# Mutating a minibinder against a SpoIIAA-like protein

Our target is a SpoIIAA-like protein from Hymenobacter.

Target sequence: MIQPSTDLISTPHIVRDRENEWIYAQWSGIQTLDIVQTAGLHYLEMMREEPCPRLLNDHHDVIGRFLDVNEWIVNYWAPQAVQAGLRTVAQVLAPGVETSPAVRDLIQRLAPRFTTAFFTTLPEAQAWLRAQP

Starting binder sequence: MKYKYFYGKPFEDLSPEMKAKAERYYEISEQMDEVLEAVATGELTDKEEARRQLRELSAEQIKI

Structure prediction before any mutation:
């Protein structure tokens, strides 16, 4: 079992869950553009090596800066992720964060690209994602 | 200026209300950077206190 990082700035943990047939990305702390870009590119390389339509994107332990990276995610990462086979994302957020303007902006801008749903607990996200194609 | 965009719009295109929000947003980001630097240099050694300060800053920032 891999435990979440407690560092204030850390590289996210991204792994395949072969039993559940999704990629799990676990983020924590303060997000920087460099960390998000590096991890996002690593995810794209994983997808090109072996496509996976489902992503469990876990931000429950993220402290902030939610808006700083949205332009790169929407304009660069998301089109390439879809091209590589991404279809469905379960987003896990700390309670209250899912209603923030930055998260709502991201949701609206990603909605044309792939199916996304938001949860405040990991088990709910897992159950929902397991039911997706 | 180190912030060029706010919610996908160039700063110079923002209404006065949105400019004020952008300025506060990035002011908070700078305060977060100061906490992180204090930890990195050893000025602040209590990482739980650092996490608490960052969470307070984030609680304001996420509403913007």

All structures and binding effects here are computed predictions, and experiments might tell a different story.

## Arginine in place of Tyr7, aspartate in place of Leu36

Our first mutant is expected to be a weaker binder than the start. Binder Tyr7 touches target Leu67, Pro101, Ala102 and Asp105, while arginine keeps only Pro101. Binder Leu36 nestles against target Leu8, Ile9 and Ile30, while aspartate keeps only Ile9. A charge probably suits that greasy patch poorly.

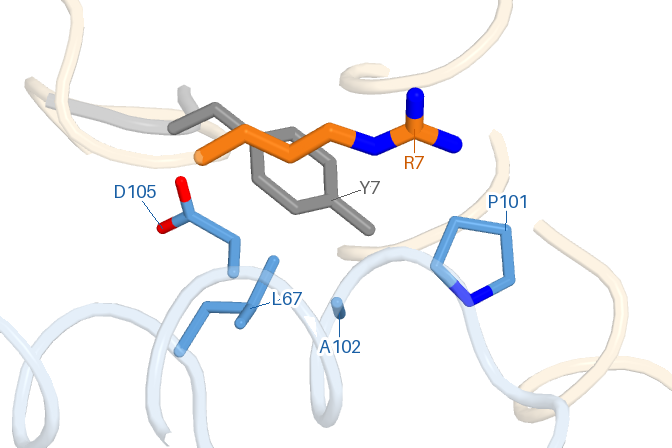
Arginine (orange) in place of binder Tyr7 (gray), with target Leu67, Pro101, Ala102 and Asp105 (blue). The close-ups each come from a single predicted structure, whose polar contacts are dashed; the description keeps to bonds found in a majority of the models.

## Methionine in place of Tyr7, tryptophan in place of Ser29

This pair is predicted to impair binding. Methionine lacks the tyrosine's hydrogen bond to the backbone of target Ala102, and tryptophan, on the binder's first helix, trades target Arg65 for Phe66. The binder shifts, perhaps to accommodate the bigger ring, and its Tyr25 loses hydrogen bonds to target Leu67 and Asp68.

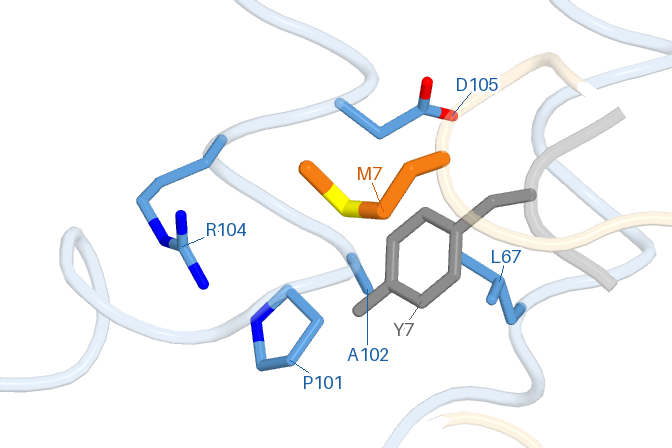
Methionine in place of binder Tyr7, with target Pro101, Ala102 and Arg104.

## Arginine in place of Met32, histidine in place of Leu36

Together, these mutations are computed to be highly unfavorable. The mutant cannot be placed reliably, so we have only the old contacts: binder Met32 lies along target Arg65, and binder Leu36 covers the greasy patch. Charge repulsion and lost hydrophobic contact are both plausible.

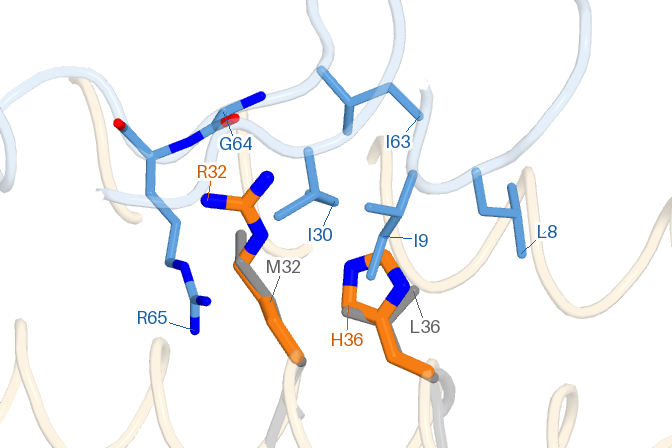
Arginine and histidine in place of binder Met32 and Leu36, overlaid on the earlier pose, with target Leu8, Ile30 and Arg65.

## Glutamate in place of Ser29, leucine in place of Ile62

Here we expect a weaker binder. Glutamate leaves target Arg65 for Phe66 and the Leu67 backbone, while leucine touches target Ser100 instead of Phe66. Binder Tyr25 also loses its hydrogen bond to target Asp68. Either mutation could be responsible.

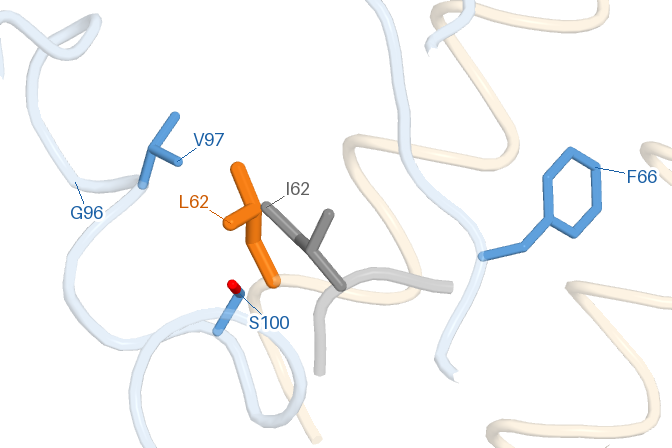
Leucine in place of binder Ile62, with target Phe66, Val97 and Ser100.

## Phenylalanine in place of Tyr7, asparagine in place of Ser58

The computed effect is unfavorable, so the start remains the current lead. Asparagine preserves the serine's contacts with target Ile63. Phenylalanine keeps the tyrosine's neighbors but, without a hydroxyl, drops the bond to target Ala102. Hydrogen bonds from binder Tyr25 and Ser29 also disappear, which may add to the cost.

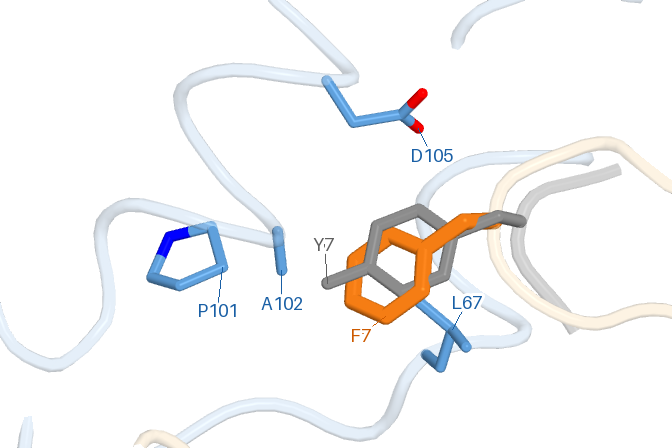
Phenylalanine in place of binder Tyr7, with target Leu67, Pro101, Ala102 and Asp105.

## Leucine in place of Tyr25, phenylalanine in place of Gln61

These mutations are predicted to improve binding, and we carry both forward. Binder Gln61, on the second helix, only grazes target Arg65, whereas phenylalanine spreads across Gly64, Arg65 and Phe66. Leucine gives up the tyrosine's hydrogen bonds and also meets target Phe66. Nonpolar contact around that ring seems to outweigh the lost bonds.

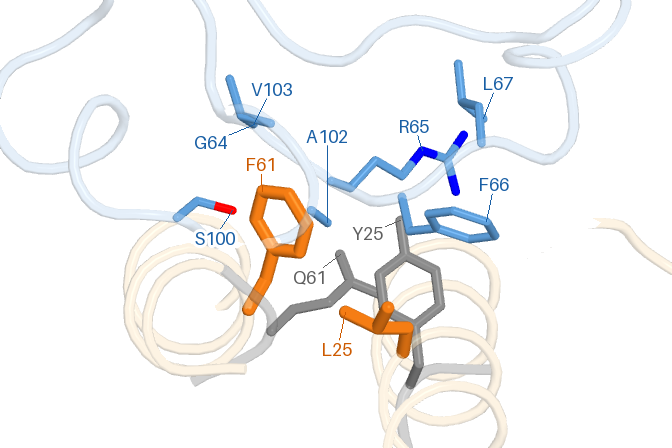
Leucine and phenylalanine in place of binder Tyr25 and Gln61, with target Gly64, Arg65, Phe66 and Leu67.

## Arginine in place of Tyr7, tyrosine in place of Ile62

This mutant is expected to be a stronger binder and becomes the current lead. Binder Tyr62 retains target Val97 and Ser100, reaches Val103, and adds hydrogen bonds to Gly64 and Ser100. Arginine stays beside target Pro101 and the oppositely charged Asp105. Elsewhere, binder Lys47 gains a salt bridge to target Asp7. We cannot separate these contributions.

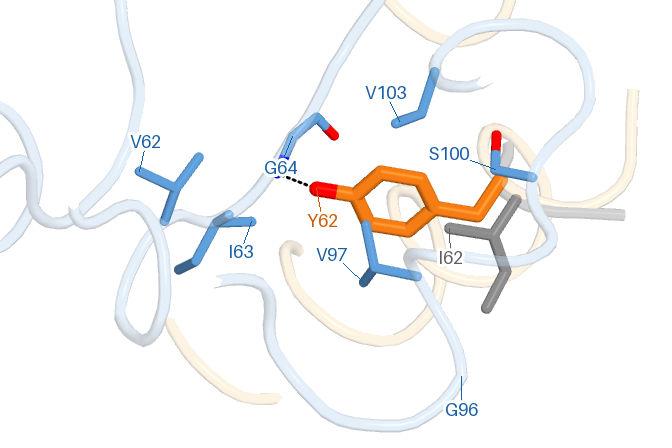
Tyrosine in place of binder Ile62, with target Gly64, Val97, Ser100 and Val103.

## Leucine in place of Arg7, phenylalanine in place of Tyr26

Now the prediction is sharply impaired binding. Yet leucine still touches target Pro101 and Asp105, adding Ala102, and phenylalanine still meets target Phe66. Removing the positive charge may matter, as may the lost hydrogen bond from binder Tyr62 to target Ser100, but the contacts hardly explain so large a drop.

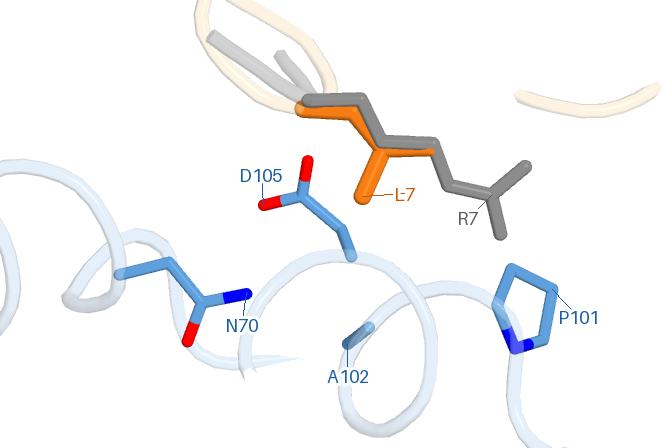
Leucine in place of binder Arg7, with target Pro101, Ala102 and Asp105.

## Phenylalanine in place of Tyr3, lysine in place of Glu12, asparagine in place of Ala22

This combination is computed to be favorable, and all three mutations join the current lead. None of the old residues touches the target steadily. Of the new ones, only phenylalanine does, settling against target Phe66 and Asp68. That is a plausible source of the gain, though it is not tested alone.

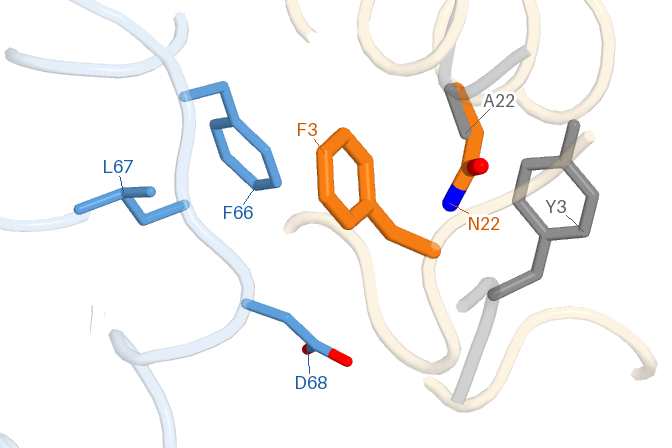
Phenylalanine and asparagine in place of binder Tyr3 and Ala22, with target Phe66, Leu67 and Asp68.

## Phenylalanine in place of Arg7, isoleucine in place of Lys47, arginine in place of Leu54, leucine in place of Phe61

We expect a far weaker binder, and its position on the target is uncertain. In the current lead, Leu54 rests on target Leu8, Ile30 and Ile63, while binder Phe61 spans target Gly64 through Phe66, Ala102 and Val103. Charging one and shrinking the other could undermine both areas.

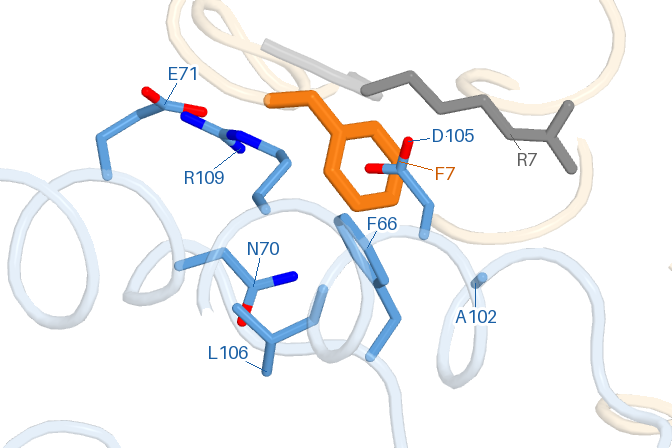
Phenylalanine in place of binder Arg7, overlaid on the earlier pose, with target Ala102, Asp105 and Arg109.

## Arginine in place of Leu54, phenylalanine in place of Tyr62

This pair is predicted to impair binding severely. The binder sits differently, with arginine at target Pro95 and phenylalanine at target Glu98. Presumably the leucine's hydrophobic site accepts a charge poorly, and phenylalanine cannot supply the tyrosine's hydrogen bond to target Gly64.

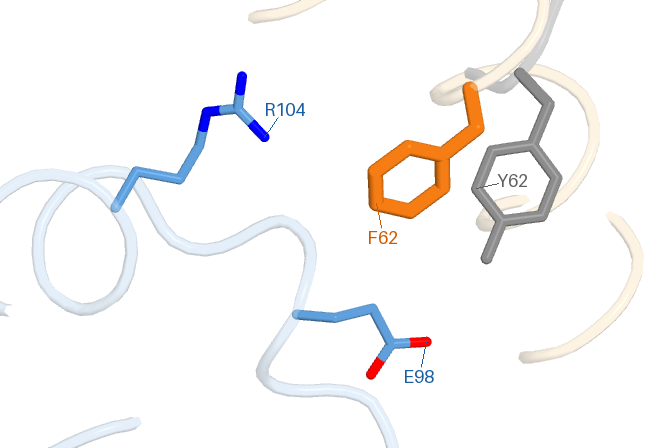
Phenylalanine in place of binder Tyr62, with the old binder overlaid on the new pose beside target Glu98 and Arg104.

## Tyrosine in place of Phe3, threonine in place of Ser29, asparagine in place of Asp33

These changes are computed to be unfavorable, so we keep the current lead. Notice target Arg65: it loses its salt bridge with binder Asp33 and its hydrogen bonds with binder Ser29, as both replacements turn to target Phe66. The restored tyrosine also makes no lasting contact. Each loss could contribute.

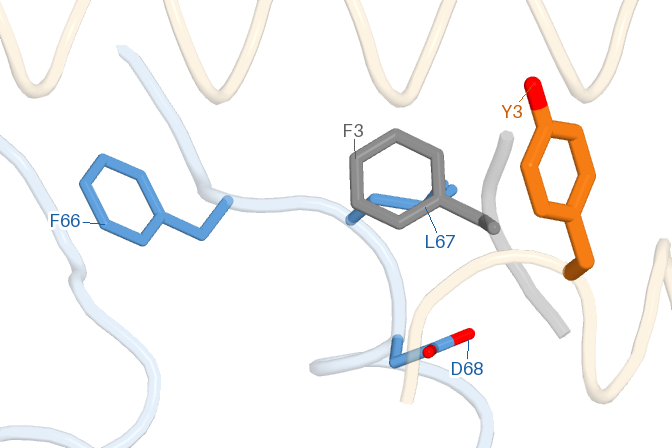
Tyrosine in place of binder Phe3, with target Phe66, Leu67 and Asp68.

## Histidine in place of Lys2, phenylalanine in place of Tyr26, serine in place of Thr45, valine in place of Arg51

Binding is predicted to improve, and we keep all four mutations. Binder positions 2, 26 and 45 have no stable target contact before or after. Valine merely brushes target Leu8 and Ile63, where arginine leaned on Leu8. Binder Arg7 regains target Pro101, but the contacts offer no clear explanation.

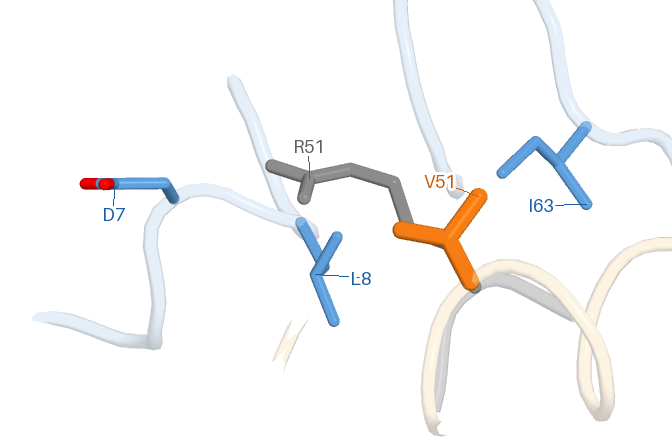
Valine in place of binder Arg51, with target Asp7, Leu8 and Ile63.

## Leucine in place of each of Phe3, Arg7 and Phe61

This mutant is expected to be a much weaker binder. Binder Leu3 loses target Asp68, and binder Leu61 holds only target Arg65, letting go of Gly64, Phe66 and Ala102. Binder Leu7 keeps the arginine's neighbors without its charge. Leucine apparently cannot cover the surface that the flat rings do.

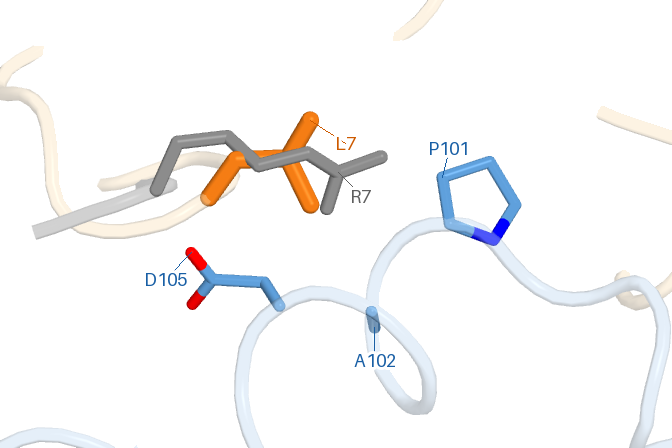
Leucine in place of binder Arg7, with target Pro101, Ala102 and Asp105.

## Histidine in place of Gly8, aspartate in place of Leu54

The computed effect is strongly unfavorable, and no dependable bound arrangement emerges. Aspartate would bring charge against target Leu8 and Ile30, the leucine's nonpolar partners. Histidine might also crowd the binder loop, where glycine just skims target Glu71 and Arg109.

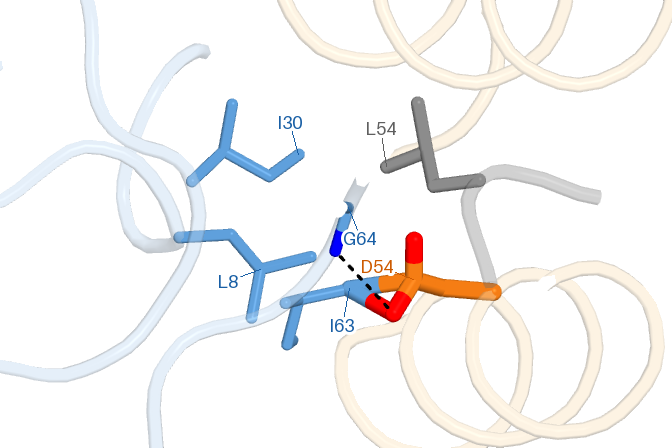
Aspartate in place of binder Leu54, with target Leu8, Ile30 and Ile63.

## Glycine in place of Leu25, tyrosine in place of Phe61

These mutations are predicted to impair binding, so the current lead stands. Tyrosine keeps the phenylalanine's partners, but glycine all but loses target Phe66 and may loosen the helix. Hydrogen bonds from binder Lys4 and Ser29 also vanish.

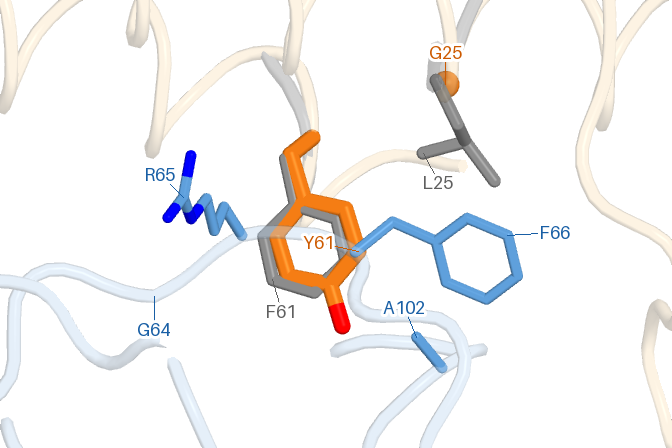
Glycine and tyrosine in place of binder Leu25 and Phe61, with target Gly64, Arg65, Phe66 and Ala102.

## What this target wants

The best design is the mutant that adds His2, Phe26, Ser45 and Val51 to the previously retained Phe3, Arg7, Lys12, Asn22, Leu25, Phe61 and Tyr62. It is expected to be a far stronger binder than the start, and its interface is confidently predicted.

Final binder sequence: MHFKYFRGKPFKDLSPEMKAKNERLFEISEQMDEVLEAVATGELSDKEEAVRQLRELSAEFYKI

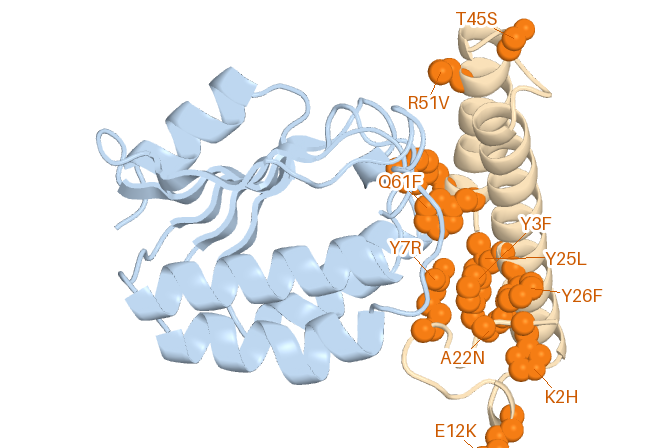
The final complex, with the target pale blue, the binder pale orange and side chains that differ from the start as orange spheres.

So what do we take home? Mutations always come in groups here, so each preference is an inference. The predictions favor surrounding target Phe66 with nonpolar side chains: binder Phe3, Phe6, Leu25 and Phe61. They also favor binder Leu36 and Leu54 over the target's hydrophobic Leu8 and Ile30.

For polar contacts, they favor binder Ser29 and Asp33 facing target Arg65, binder Tyr62 bonding to target Gly64 and Ser100, and, in the later designs, binder Arg7 beside target Asp105.

They argue against charged or polar residues at binder positions 36 and 54, against shrinking the side chains around target Phe66, and against stripping target Arg65 of its partners.